The target is a coatomer subunit beta'-1-like protein from the Pooideae grasses, possibly just one domain of it. The site is a surface built mostly of strands, including the stretches C125 to V130 and V137 to C140, bordered by loops and a little helix.

Target sequence: MTFNLDNTSSFASASSDGTVKIRSVDSDDGKIITLDGLCVDYFIRRDRQHLITGTKDGTAQIWNLEMEAGCVERLEGHRGRITIVHLHPELPLLITCSLDGTVSLWNSTTYKIENIIAFNLGAVCAFGYVKASRRMVVGCHNGIATVEIPSS

The starting design is an 89-residue minibinder: SEEEEEALEIYKVALAAKIWKKFMEYDEDEEVSPEELQEPVEEVRKDFPSKEFEKFSKKAEKLIVQLLKNGGKAGKAALEFSKLLAKIQ

Modelled complex:
């Protein structure tokens, strides 16, 4: 279950049926908004809340929660299920991890691909970030990798 | 310390990866008993033998039991476990 970090009255969760549900917890009129995706994270773009969702077919989808429903962008390129989507804690990058063994970095404003990192360690299925060393920790079926992202 | 923070994050990622790999050994609709996940937890504990990680290992075992107590399917369980692991303190 993933929470809306900027709004304690709403939260988003992913389901095994391939959808992401958004629920309001402080209203009797609580509305469930259903989006496509197996994993989810929040980010802010141009002062508006957005979600990134990852799908079984390797597409990440971008949703603007403050506008009418609908996918505003698709991030295509992965050749396997997206296991993790994440907003980079310090850089304007969206991170996608996939069973295809890669991590992709996308500009969170332009949505252009910035980098594709292949580890040759099998499927990527876990991710963490160490702020002190500015390194991503990437968990794969056959090993763990740490990656520093160049600052420019 | 910065070294302790990095070690904890590596531990969490290592645990999540081993649990996910274990779930992928099952068909997606196959149920997994909590007892089958104790081996990957113990494997990670061997690589991180400090008292701090023993506390986190016990929390991870509780999360695994909670995740699976109602007949959790392997595919769903792997996805949800990585989200719950972030809440271990």
């Amino acid at each position: 279950m993933t929470f809306n970090l900027d709004n304690t009255s709403s939260f988003a969760s992913a389901s095994s049926d391939g959808t992401v549900k958004i629920r309001s917890v402080d209203s009797d009129d609580g509305k469930i908004i259903t989006l496509d995706g197996l994993c989810v994270d929040y980010f802010i773009r141009r002062d508006r809340q957005h979600l990134i969702t990852g799908t079984k077919d390797g597409t990440a989808q971008i949703w603007n929660l403050e506008m009418e429903a609908g996918c505003v962008e698709r991030l295509e390129g992965h050749r396997g299920r997206i296991t993790i989507v994440h907003l980079h804690p310090e850089l304007p990058l969206l991170i996608t991890c996939s069973l295809d063994g890669t991590v992709s970095l996308w500009n969170s404003t332009t949505y252009k691909i910035e980098n594709i990192i292949a580890f040759n360690l099998g499927a990527v299925c876990a991710f963490g970030y160490v702020k002190a060393s500015r390194r991503m920790v990437v968990g794969c079926h056959n090993g763990i990798a740490t990656v520093e992202i160049p600052s420019s | 310390s910065e070294e302790e923070e990095e070690a904890l994050e590596i531990y969490k990622v290592a645990l999540a990866a081993k649990i996910w790999k274990k779930f992928m050994e099952y068909d997606e609709d196959e149920e997994v008993s909590p007892e089958e996940l104790q081996e990957p937890v113990e494997e990670v504990r061997k690589d991180f033998p400090s008292k701090e990680f023993e506390k986190f290992s016990k929390k991870a075992e509780k999360l695994i039991v909670q995740l699976l107590k109602n007949g959790g399917k392997a595919g769903k369980a792997a996805l949800e476990f990585s989200k719950l692991l972030a809440k271990i303190q």

All structures and outcomes here are computed, and real binding may differ.

At the start, the binder lays helix 1 across the site. Its I10, V13, A14 and A17 cover target residues that include V137, A126, I144 and G139. Toward one end, binder E6 forms a salt bridge with target R135; toward the other, binder W20 rests against target T83, L99 and C125. Each step alters the best design so far and is compared with it.

The first step, I10E/G75I, compromises predicted affinity. Binder I10 had lain against target V137, while G75 in helix 4 had no stable contact. The variant cannot be placed reliably on the target. A charge facing a nonpolar valine is a plausible cause, but the two changes are not tested separately.

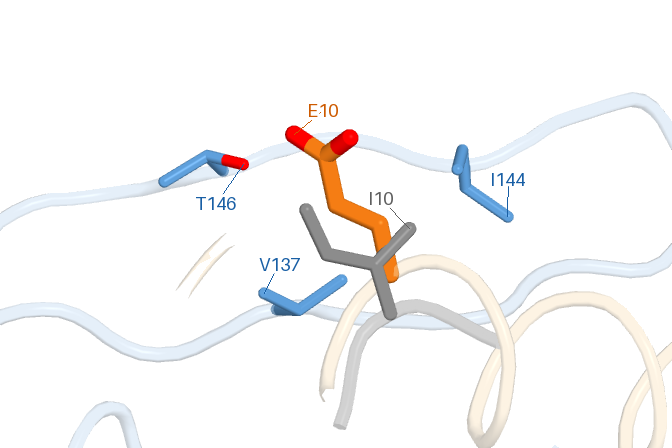
I10E near target V137, I144 and T146, with the old side chain gray, the new one orange and target residues blue. Dashes in these pictures mark polar contacts in a single prediction; a bond that most other predictions lack is treated as absent in the text.

The predicted binding verdict on E9Y/I10V: much worse. Binder E9 had touched target G128, Y129 and V130 and hydrogen-bonded to the Y129 backbone. Again, no dependable binding position emerges. Tyrosine may be too bulky, or valine too short to cover target V137.

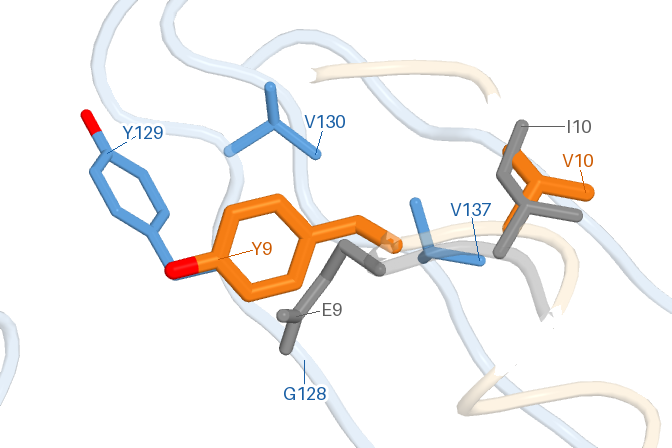
E9Y/I10V with target G128, Y129, V130 and V137.

The M24S variant, set against the best design so far, is modelled as an equivalent binder. Methionine and serine both just graze target H141, so this helix 1 side chain seems to contribute little. The change is not kept.

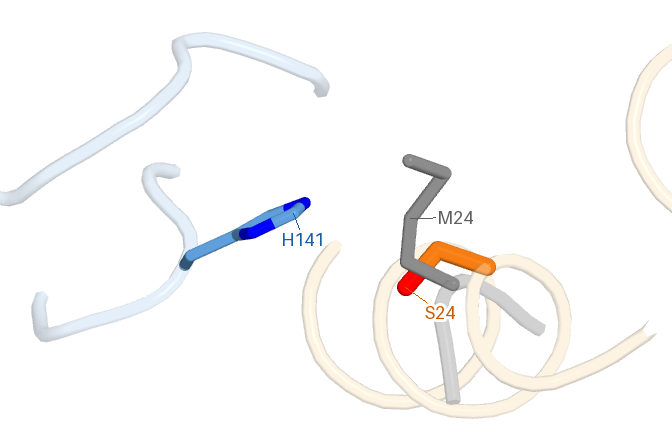
M24S beside target H141.

The E5D variant should bind about as well as the best design so far. Binder E5 only brushes target K131 and A132, and the shorter aspartate has no lasting contact. Binder A14 also loses touch with target I144, at no evident cost. E5 stays.

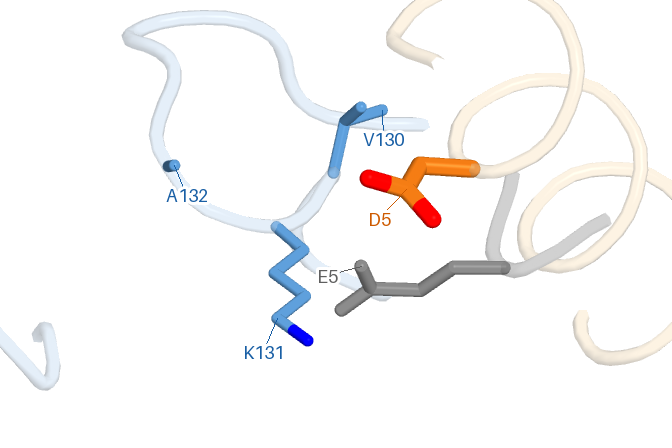
E5D near target V130, K131 and A132.

Given M24P, the variant is expected to bind more weakly. The faint contact with target H141 disappears and the binder shifts. Its E25 gains a salt bridge to target R81, but its K21 loses a hydrogen bond to the H141 backbone. Since serine is tolerated here, the likely trouble is proline's distortion of the helix.

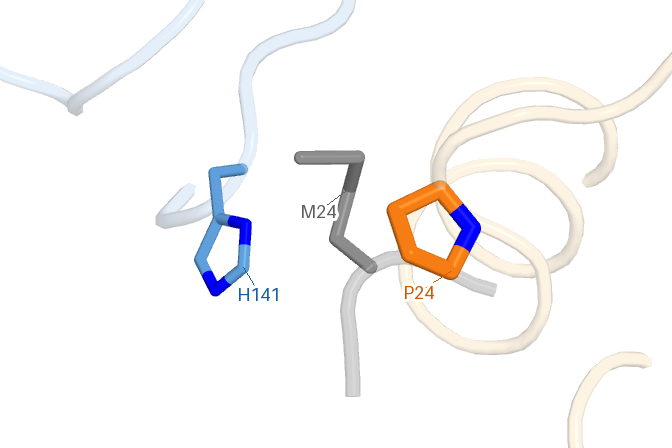
M24P beside target H141.

My prediction is that A14S greatly weakens binding. Binder A14 had sat against target I144, and with serine the complex has no trustworthy arrangement. A hydroxyl probably pays to shed its water beside this nonpolar residue, with no bond in return.

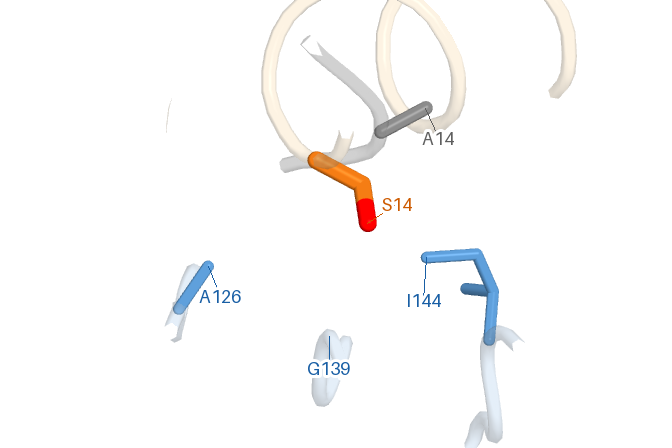
A14S laid onto the earlier design's pose, with target A126, G139 and I144.

The A17L change severely compromises predicted affinity. Binder A17 had rested on target G139, and the leucine variant finds no convincing placement. Glycine has no side chain and lets a helix come very close, which probably leaves too little room for leucine. The starting design remains the best so far.

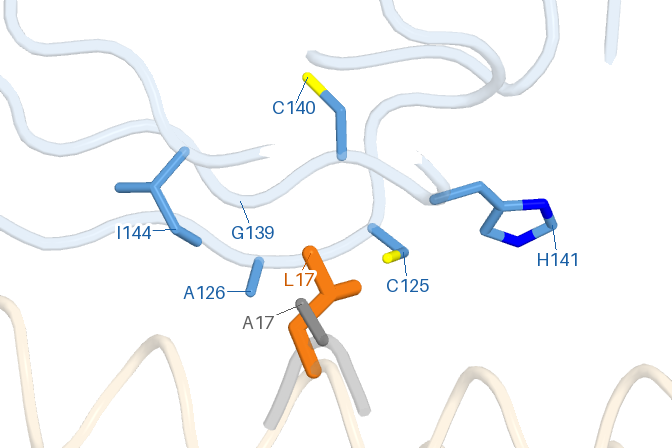
A17L laid onto the earlier design's pose, with target C125, A126, G139, C140, H141 and I144.

The predicted verdict on A16V/K83T: improved. In helix 1, V16 presses against target A126, which alanine had hardly reached. In helix 4, where K83 had no stable contact, binder T83 touches target C39 and hydrogen-bonds to the backbone of target T83. Binder K87 also meets target D41, although binder A14 lets go of target I144. Fuller packing and engagement of the binder's C-terminal end may both help, and their shares are unknown. Both changes are carried forward.

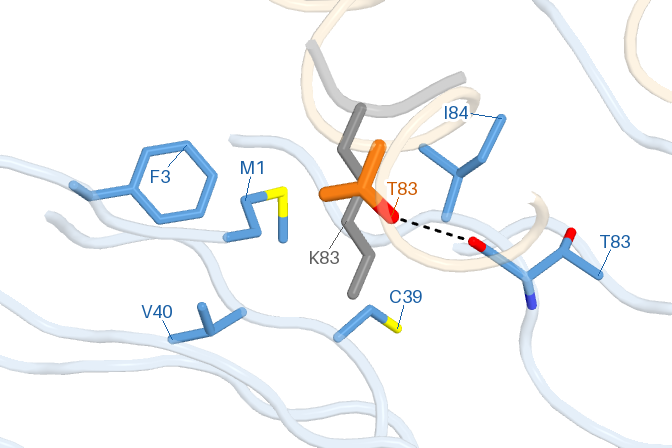
K83T, with the old binder laid onto the new pose, among target M1, F3, C39, V40, T83 and I84.

The E9I variant, set against this new best, is predicted to be a stronger binder. Isoleucine keeps glutamate's contacts with target G128, V130 and V137 but gives up Y129 and its backbone hydrogen bond. A branched hydrocarbon presumably suits the two valines better than a charge does. Helix 4 also resettles: binder E80 hydrogen-bonds to target S16 and binder T83 meets target A14, while binder S82 and T83 lose hydrogen bonds to the target backbone. E9I is kept.

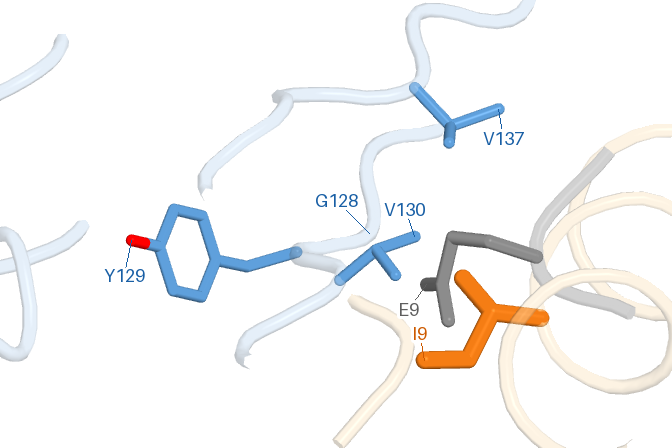
E9I with target G128, Y129, V130 and V137.

The A86P/K87R variant should bind about as well as the best design so far. In the binder's C-terminal loop, A86 had touched target I84 and made a backbone hydrogen bond with target F127. Proline, which lacks an amide hydrogen, does neither. Arginine preserves the salt bridge to target D41 and hydrogen-bonds to target H86, in place of lysine's bonds to the V40 and V85 backbone. Binder I88 switches its backbone partner from target F127 to Y129. Gains and losses appear to cancel, and neither change is kept.

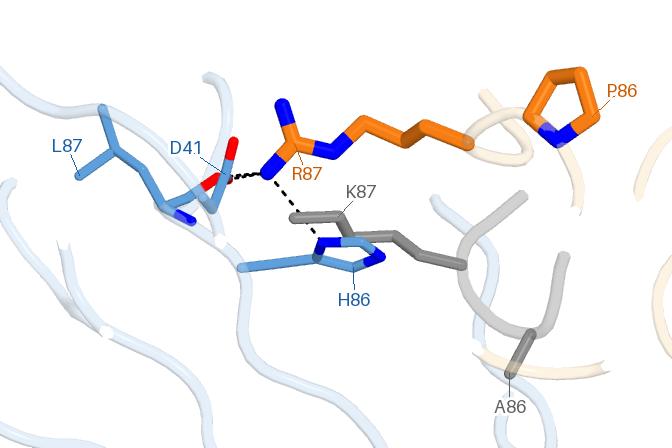
A86P/K87R, with the old binder laid onto the new pose, near target D41, H86 and L87.

Given V13M/E80Y, the variant is expected to fall far short of the best design so far. Binder V13 had nestled against target A126 and V137, and E80 had hydrogen-bonded to target S16. No reliable complex is obtained with the larger side chains, and either could be responsible.

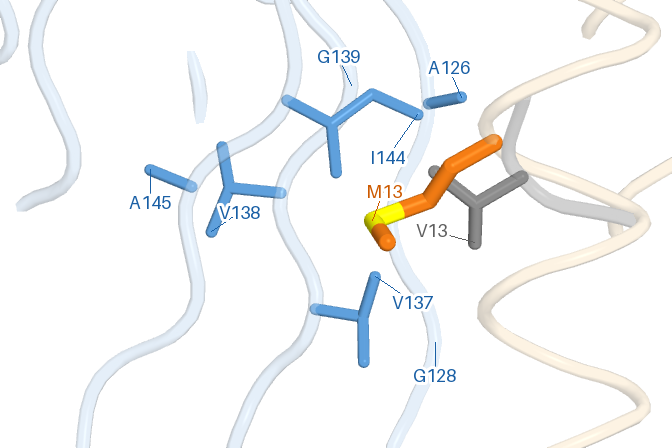
V13M laid onto the earlier design's pose, with target A126, G128, V137, V138, G139, I144 and A145.

My prediction is that W20S weakens binding. Tryptophan had covered target L99 and C125, whereas serine keeps C125 and loses L99. New hydrogen bonds, from binder S20 to target H141 and from binder K21 to target N142, apparently do not replace the ring's broad nonpolar surface.

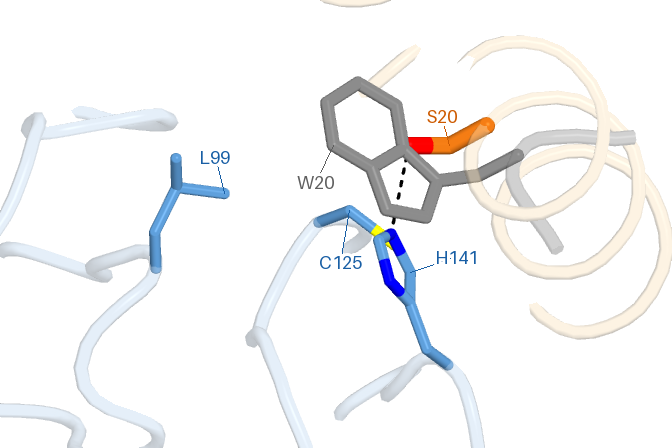
W20S with target L99, C125 and H141.

The V13T change sharply lowers predicted affinity. Threonine is shaped much like valine, still touches target A126 and V137, and adds V138. Elsewhere, binder E2, I9 and L79 lose contact with target A132, V130 and R81, respectively. The likely cost is burying a hydroxyl in a nonpolar patch.

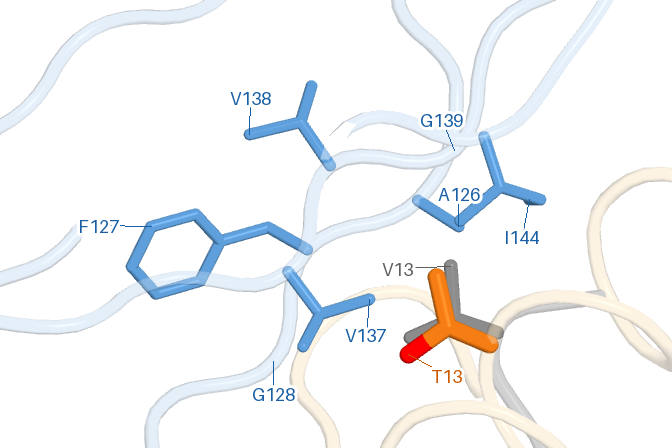
V13T amid target A126, F127, G128, V137, V138, G139 and I144.

The predicted verdict on A14V: improved. Both side chains meet target I144 in this comparison, and neighbouring binder V13 now reaches target F127. Binder T83 and K87 lose hydrogen bonds to the backbone of target L38 and V40. Taken with the serine result, this suggests that position 14 rewards nonpolar surface, of which valine offers more. A14V is carried forward.

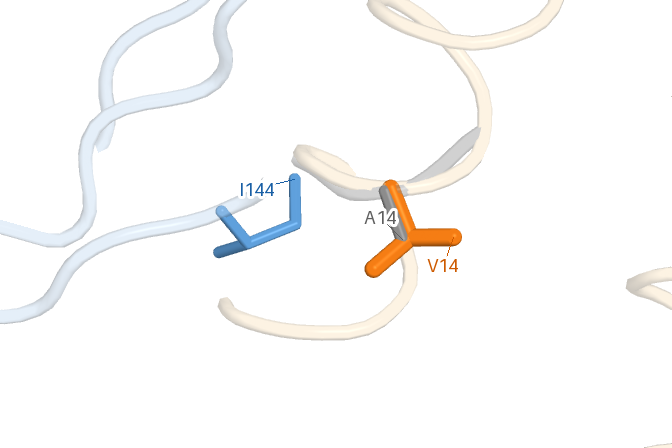
A14V against target I144.

The V13L variant, set against the best design so far, is modelled as a much weaker binder. Leucine retains target A126, F127 and V137 and adds G128, but binder I10, T83 and I88 lose contact with target V137, S15 and G128, respectively. The longer side chain may prop the partners apart. Along with the threonine result, this suggests that both size and polarity matter here.

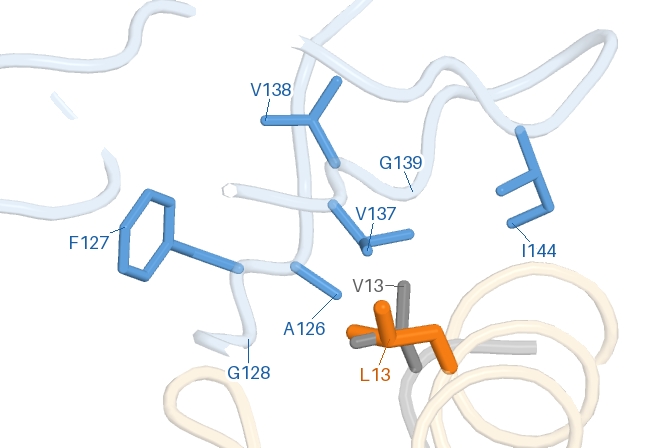
V13L amid target A126, F127, G128, V137, V138, G139 and I144.

The I88L variant should bind less tightly than the best design so far. In the binder's C-terminal loop, isoleucine had lain against target F127 and G128. Leucine loses that packing, though it keeps the backbone hydrogen bond to F127 and adds one to Y129. Branching close to the backbone seems to fit this surface better.

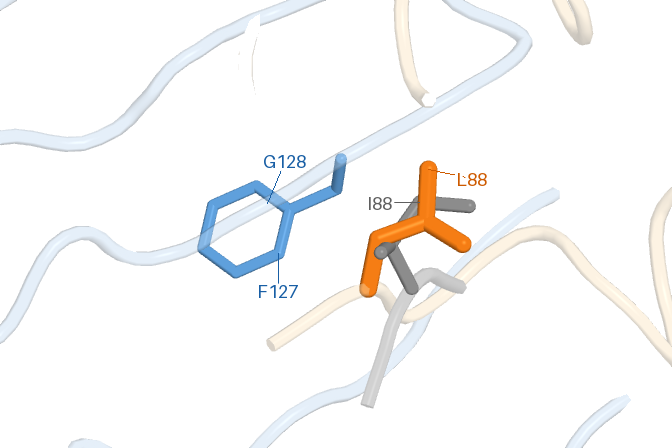
I88L beside target F127 and G128.

The best design overall carries E9I/A14V/A16V/K83T. It is predicted to bind far better than the start, and its interface is modelled with confidence.

Final sequence: SEEEEEALIIYKVVLVAKIWKKFMEYDEDEEVSPEELQEPVEEVRKDFPSKEFEKFSKKAEKLIVQLLKNGGKAGKAALEFSTLLAKIQ

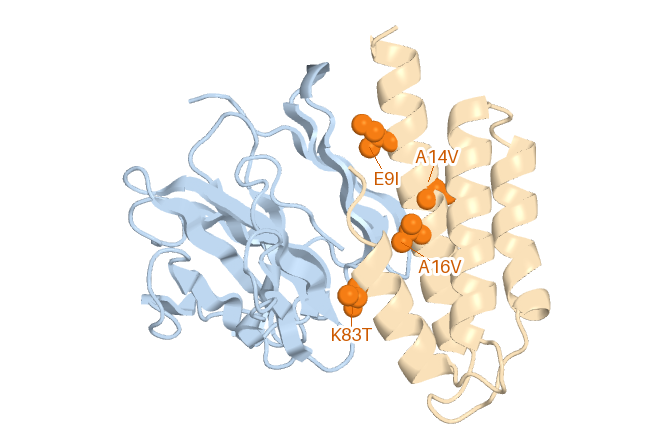
The final complex, with the target pale blue, the binder pale orange and side chains that differ from the start as orange spheres.

For this target, the predictions favor a closely fitted nonpolar face on binder helix 1. They prefer isoleucine at 9 against target G128 and V130, valine at 13 against A126, F127 and V137, and valine at 14 against I144. Binder position 17 should stay small over target G139, and 20 favors a large ring over target L99 and C125. Binder I10 on target V137 and V16 on target A126 complete the face, though neither is tested alone. At the edge, binder E6 pairs with target R135, while positions 5 and 24 tolerate the polar replacements tried.

The favored design also engages the target through helix 4 and the following loop. Binder T83 sits against target A14 and S15, a positive charge at 87 meets target D41, and I88 combines packing with a backbone hydrogen bond to target F127.

The predictions argue against hydroxyls at binder positions 13 and 14, longer side chains at 13 and 17, proline at 24, and trading close packing at 20 or 88 for extra hydrogen bonds.